The target is a thioredoxin-like fold domain-containing protein from the Asgard group. Its binding site is a helical surface with neighbouring loops, where hydrophobic side chains lie among acidic ones.

Target sequence: MKLKIFTKVDCPNCPLAKALGKKFETNGTAVEWYDLDEEEGLMEAVYHDVLSTPSLLVFTENDTLAKAWHGKVPEENELKKALKIEE

Starting minibinder, 86 residues: SLSPEEEQYYKMVFEILMNKARNGGIKSVKSLDYAHRALVVVIKKIPELAREGVSGFQVLLKKVKDPEELREAIKEKIEILKRLAQ

Structure prediction before any mutation:
Amino acid sequence: MKLKIFTKVDCPNCPLAKALGKKFETNGTAVEWYDLDEEEGLMEAVYHDVLSTPSLLVFTENDTLAKAWHGKVPEENELKKALKIEE
Amino acid sequence: SLSPEEEQYYKMVFEILMNKARNGGIKSVKSLDYAHRALVVVIKKIPELAREGVSGFQVLLKKVKDPEELREAIKEKIEILKRLAQ
């Protein structure tokens, strides 16, 4: 499972998404960070129809979208469940 | 249908992609794939941009002299974009 996190500078809830994503990354989750203020981040967001921030998208190893939160930050337990992380 | 805000968003992305293509700023097959797949989404949302998208990638092909693998990939992407322009 892989987590893609989409943020930008003028984004009130992005600090919460960054803190959550960093916690999972520190614990060994594969996390990709996309900044919509940068060209490559914006291109990735467009590809996945991400129109709002923060957005968190969980992908399988086959690059299939398994779960998405657009414009909101999930609870930690929701994200653990989507990533198939044992407690 | 697109809201005015959504249309502005996709047009902004389109202009970034065209600036990159017209300046020959796509230097790898990986970067080409990122740019092309975003461009396809934009064109599907705003079909009127398809012909300009083809033109931009044709300029890219003229500016990218090597490697041949990248040139061939650009040609393939142009053919896909031409089909979207129909």
């Amino acid at each position: 499972m892989k987590l893609k996190i989409f943020t930008k500078v003028d984004c009130p809830n992005c600090p919460l998404a960054k803190a959550l994503g960093k916690k999972f990354e520190t614990n060994g989750t594969a996390v990709e960070w996309y900044d919509l203020d940068e060209e490559e981040g914006l291109m990735e967001a467009v590809y996945h129809d991400v129109l709002s921030t923060p957005s968190l998208l969980v992908f399988t190893e086959n690059d299939t979208l398994a779960k998405a939160w657009h414009g909101k930050v999930p609870e930690e337990n929701e994200l653990k469940k989507a990533l198939k992380i044992e407690e | 249908s697109l809201s005015p805000e959504e249309e502005q968003y996709y047009k902004m992305v389109f202009e970034i992609l065209m600036n990159k293509a017209r300046n020959g700023g796509i230097k790898s097959v990986k970067s080409l794939d990122y740019a092309h797949r975003a461009l396809v989404v934009v064109i599907k949302k705003i079909p009127e941009l398809a012909r300009e998208g083809v033109s931009g990638f044709q300029v890219l092909l003229k500016k990218v002299k090597d490697p041949e693998e990248l040139r061939e990939a650009i040609k393939e992407k142009i053919e896909i974009l031409k089909r979207l322009a129909q």

The binder's first two helices cover target L42, M43, V46, Y47 and L51 and form salt bridges with target E39, E44 and D49. All structures and outcomes here are computed predictions, untested by experiment. Each mutation is made in the binder and judged against the baseline, the best design so far.

## Variant 1: R37F

Problem: Is R37F neutral for predicted binding?

Solution: No, it is predicted to be very detrimental. On helix 2, R37 forms a salt bridge with target E44 and rests against target Y47. Phenylalanine cannot pair with the acid, which may explain why no reliable complex emerges.

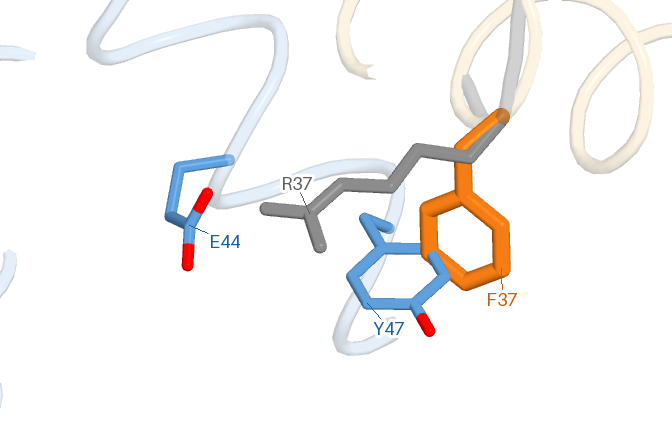
R37F overlaid on the baseline pose near target E44 and Y47, with the old side chain gray, the new one orange and target residues blue. Dashes in these pictures mark polar contacts in a single prediction; the description keeps to bonds found in a majority of the models.

## Variant 2: I16W

Problem: Would I16W outcompete the baseline for the target?

Solution: No, it is predicted to lose. I16, on helix 1, lies against target E39. The variant's placement is uncertain, but tryptophan may be too bulky here.

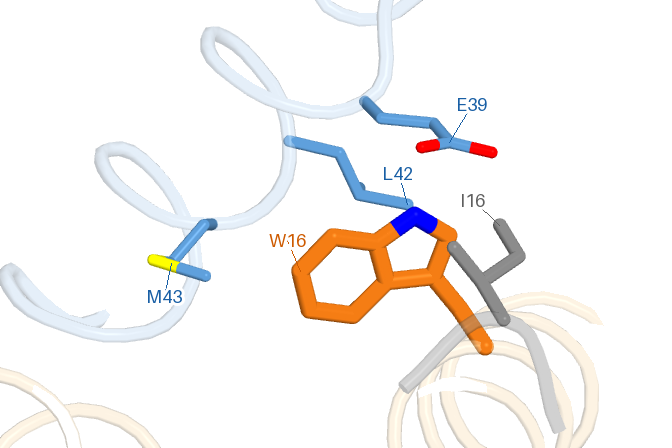
I16W with target E39, L42 and M43.

## Variant 3: A35T

Problem: Would A35T hurt the binder's modelled grip?

Solution: Yes, it is predicted to hurt badly. A35, on helix 2, only grazes target M43, and the variant has no dependable pose. Threonine branches at its beta carbon, next to the backbone, which may suit this helical position poorly.

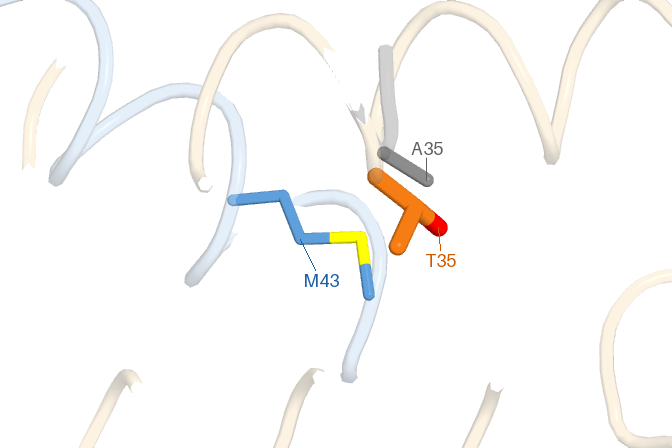
A35T with target M43.

## Variant 4: V42W

Problem: Should we worry that V42W might wreck binding?

Solution: Yes, binding is predicted to worsen sharply. Binder V42, on helix 2, just reaches target V46. Tryptophan plausibly overfills the gap, though the complex is too uncertain to show this.

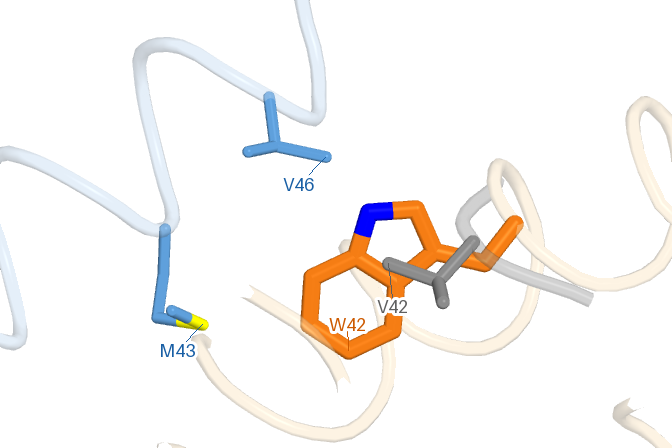
V42W with target M43 and V46.

## Variant 5: V13Y

Problem: Is V13Y a neutral change?

Solution: No, the predicted loss is large. V13, on helix 1, nestles against target L42 and V46. No convincing pose emerges with tyrosine, whose large, polar-tipped ring may not fit this hydrophobic spot.

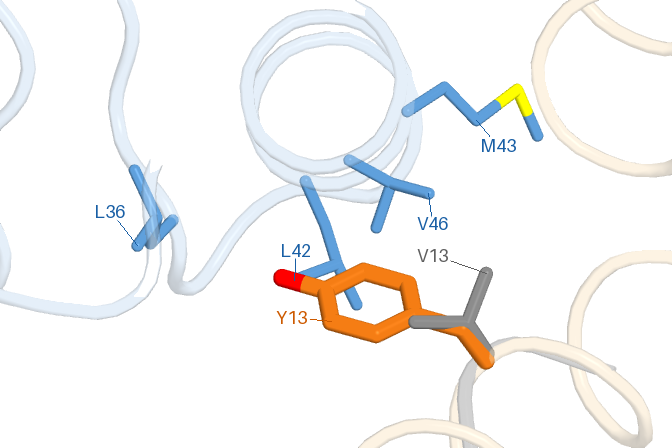
V13Y overlaid on the baseline pose, with target L36, L42, M43 and V46.

## Variant 6: E6L

Problem: Would E6L beat the baseline to the target?

Solution: No, it is expected to lose. E6, on helix 1, leans on target L51. Leucine seems a natural partner for that residue, yet the variant cannot be placed reliably, and the contacts do not explain why.

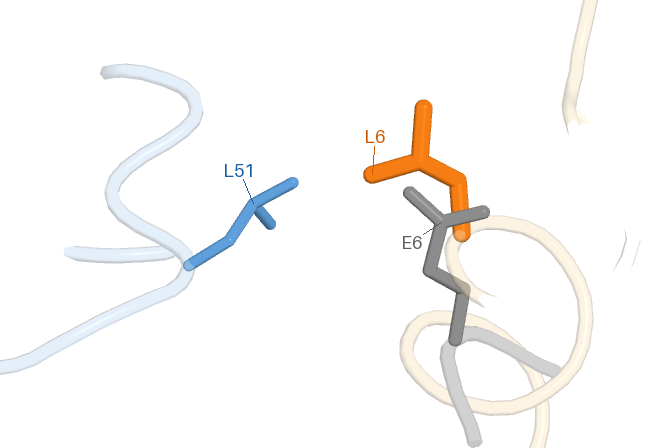
E6L with target L51.

## Variant 7: Y34I

Problem: Would Y34I hurt how the binder sticks?

Solution: No, it is predicted to help greatly. Y34, on helix 2, only brushes target M43 and E44, whereas isoleucine settles against target E40 and M43. Binder S31 also gains a hydrogen bond to target E40, suggesting that the compact hydrophobic side chain lets the helix seat better. Y34I joins the baseline.

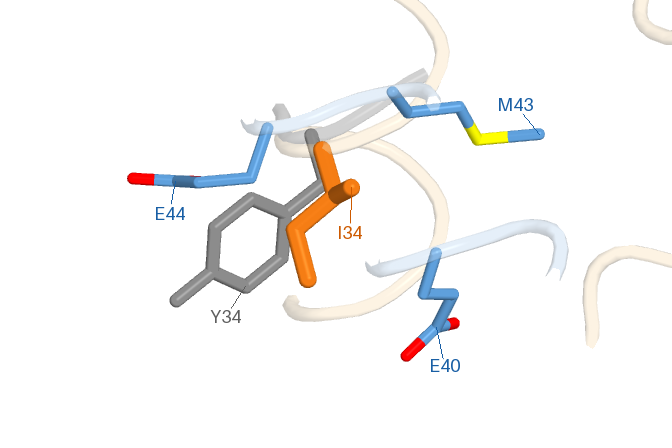
Y34I with target E40, M43 and E44.

## Variant 8: A38M

Problem: Is there reason to fear that A38M spoils binding?

Solution: Yes, predicted binding falls steeply. A38, on helix 2, sits against target M43 and V46. If a methyl group already reaches both, methionine probably lacks room, consistent with the variant having no clear pose.

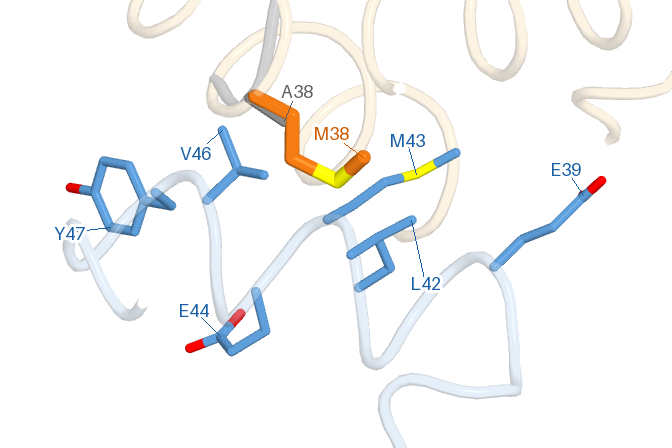
A38M overlaid on the baseline pose, with target residues including M43 and V46.

## Variant 9: R37K

Problem: Is R37K neutral as far as binding goes?

Solution: No, it is predicted to be highly detrimental. Lysine keeps the contact with target Y47 but loses the salt bridge to target E44. Although still positive, it may lack the reach needed in this baseline.

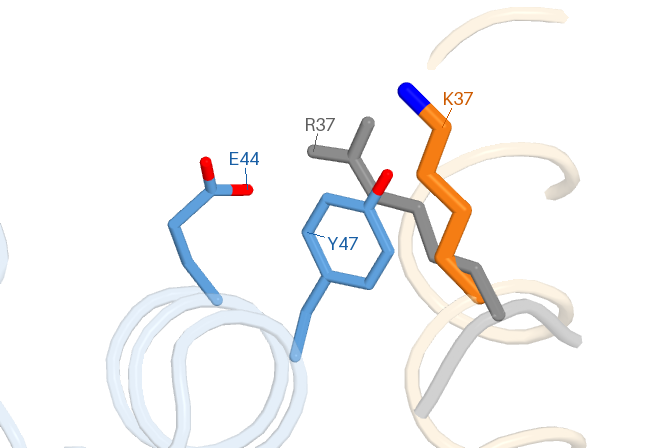
R37K with target E44 and Y47.

## Variant 10: R37M

Problem: Would R37M outcompete the baseline?

Solution: No, it is predicted to lose by a wide margin. Methionine could in principle lie against target Y47 as arginine does, but it offers target E44 no charge. No trustworthy complex is available to confirm that reading.

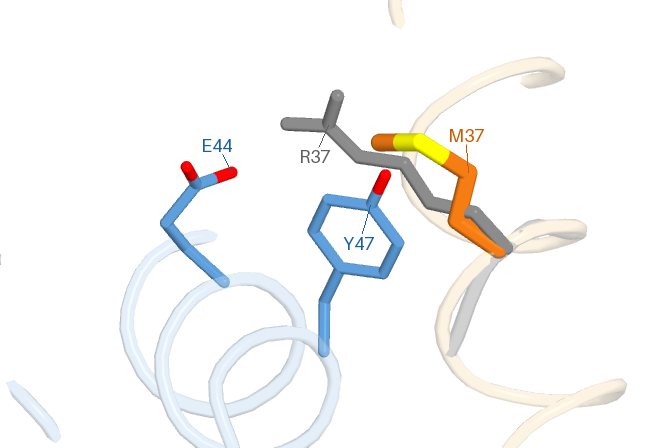
R37M overlaid on the baseline pose, with target E44 and Y47.

## Variant 11: A35I

Problem: Would A35I weaken the binder's hold?

Solution: Yes, severely, according to the prediction. A35 now rests on target M43, and isoleucine leaves the binding mode unresolved. It is beta-branched like threonine, so shape may matter more than polarity here.

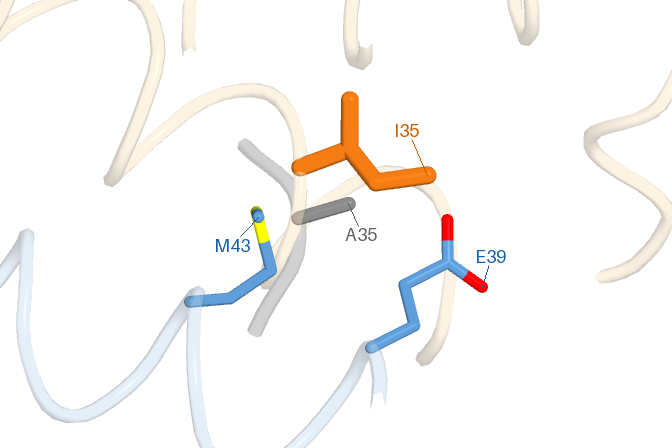
A35I with target E39 and M43.

## Variant 12: A35Y

Problem: Should we worry about A35Y?

Solution: No, it is expected to enhance binding. Tyrosine keeps the contact with target M43, adds packing against target E39 and E40, and hydrogen-bonds to E39. Binder V13 shifts from target L42 to M43, while binder K20 loses touch with M43. Unbranched at the beta carbon, tyrosine may fit the helix while carrying its hydroxyl out to the acid. A35Y is carried forward.

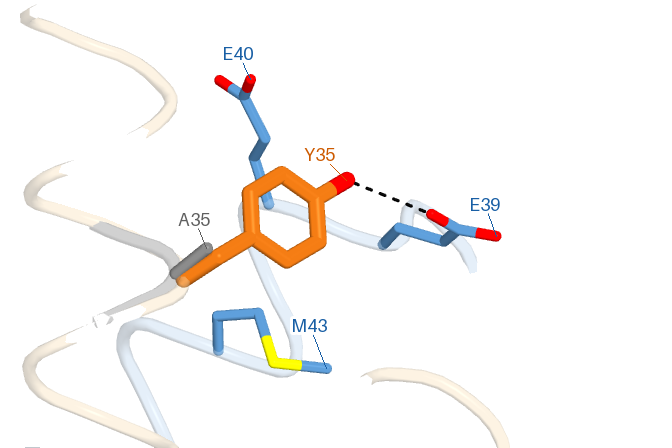
A35Y with target E39, E40 and M43.

## Variant 13: I16V

Problem: Is I16V a neutral change for binding?

Solution: Yes, it is predicted to be about neutral. Both side chains contact target E39 and M43, so isoleucine's extra carbon appears dispensable. The baseline keeps I16.

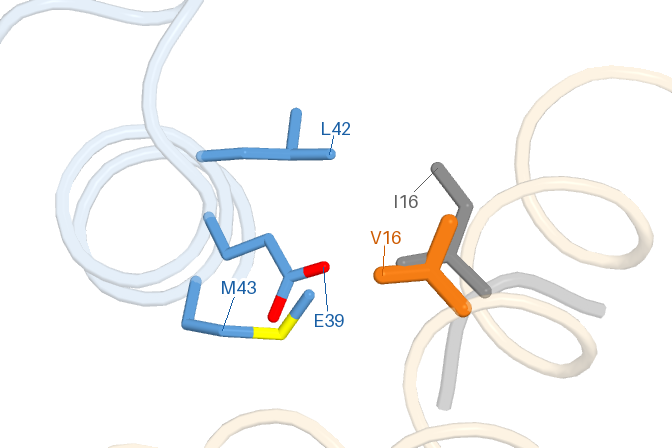
I16V with target E39, L42 and M43.

## Variant 14: I16E

Problem: Would I16E win against the baseline?

Solution: No, it is predicted to lose. Glutamate gives up the packing on target E39 and M43, merely skimming target L42 and M43, and binder I34 also loses its M43 contact. Repulsion from target E39 is a plausible cause.

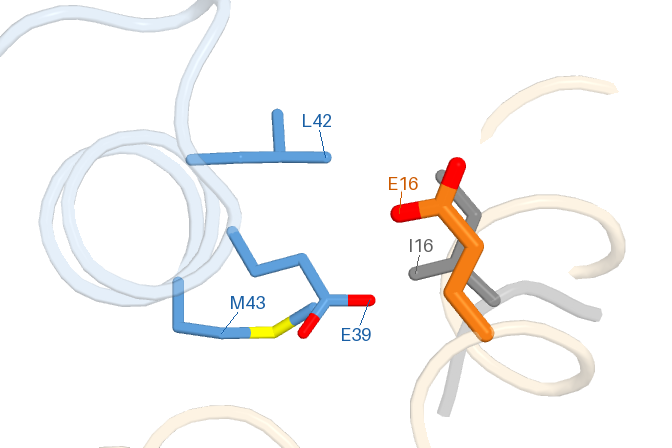
I16E with target E39, L42 and M43.

## Variant 15: V42I

Problem: Would V42I loosen the binder's grip?

Solution: No, it is predicted to help. Isoleucine turns a glancing touch on target V46 into proper packing. Binder Y10 gains contacts with target V46 and L51, and binder V13 regains target L42. One added carbon seems to fill a gap too small for tryptophan. V42I enters the baseline.

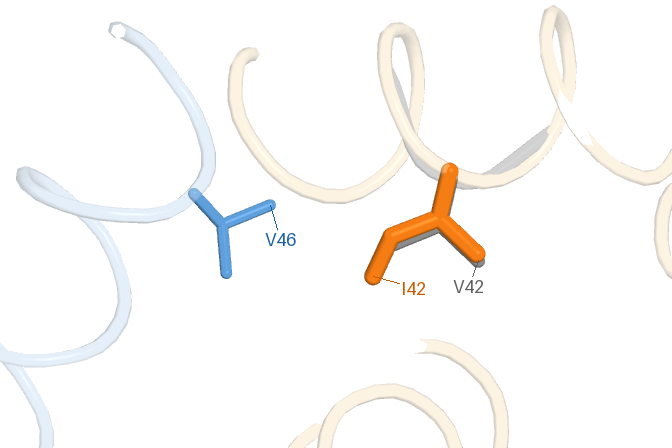
V42I with target V46.

## Variant 16: R37K

Problem: Should we worry about R37K on this baseline?

Solution: No, it seems to leave predicted binding alone. Lysine again keeps target Y47 and loses the bridge to target E44, so these contacts do not explain the milder outcome. Perhaps A35Y and V42I together make the bridge less necessary. The baseline retains R37.

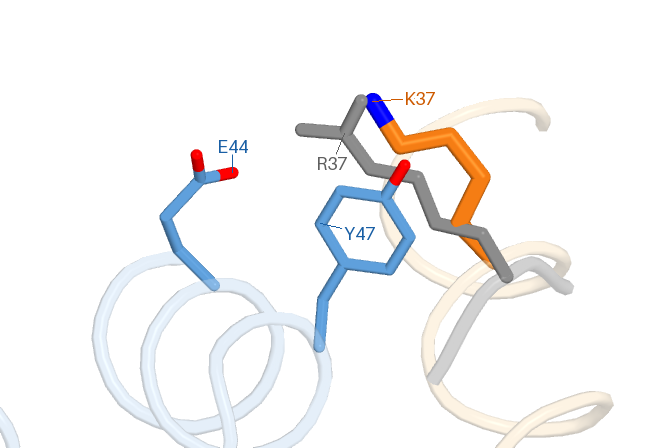
R37K with target E44 and Y47.

## What the target wants

The best design carries Y34I/A35Y/V42I and is predicted to bind far better than the start, with a confidently modelled interface.

Final sequence: SLSPEEEQYYKMVFEILMNKARNGGIKSVKSLDIYHRALVVIIKKIPELAREGVSGFQVLLKKVKDPEELREAIKEKIEILKRLAQ

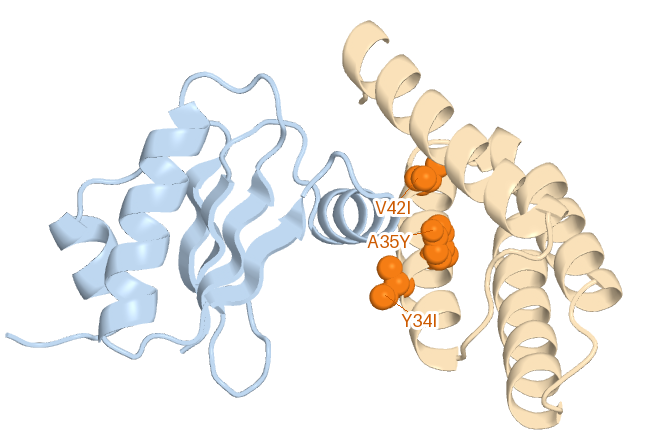
The final complex, with the target pale blue, the binder pale orange and the Y34I/A35Y/V42I side chains as orange spheres.

The predictions favor closely fitted hydrophobic side chains over target M43 and V46: valine at binder position 13, alanine at 38, and isoleucine at 34 and 42. Position 16 accepts isoleucine or valine. Binder Y9, Y10, L17 and V41 extend this surface, though no variant tests them.

Around that core, they favor polar partners for the target's acids. Binder Y35 hydrogen-bonds to target E39, and binder R37 pairs with target E44, with lysine tolerated only in the best design. The untested binder residues K20, S31 and K45 meet target E39, E40 and D49, respectively.

In the binder, the predictions disfavor bulky replacements at 13, 16, 38 and 42, beta-branching at 35, a negative charge at 16, uncharged replacements at 37, and leucine in place of E6.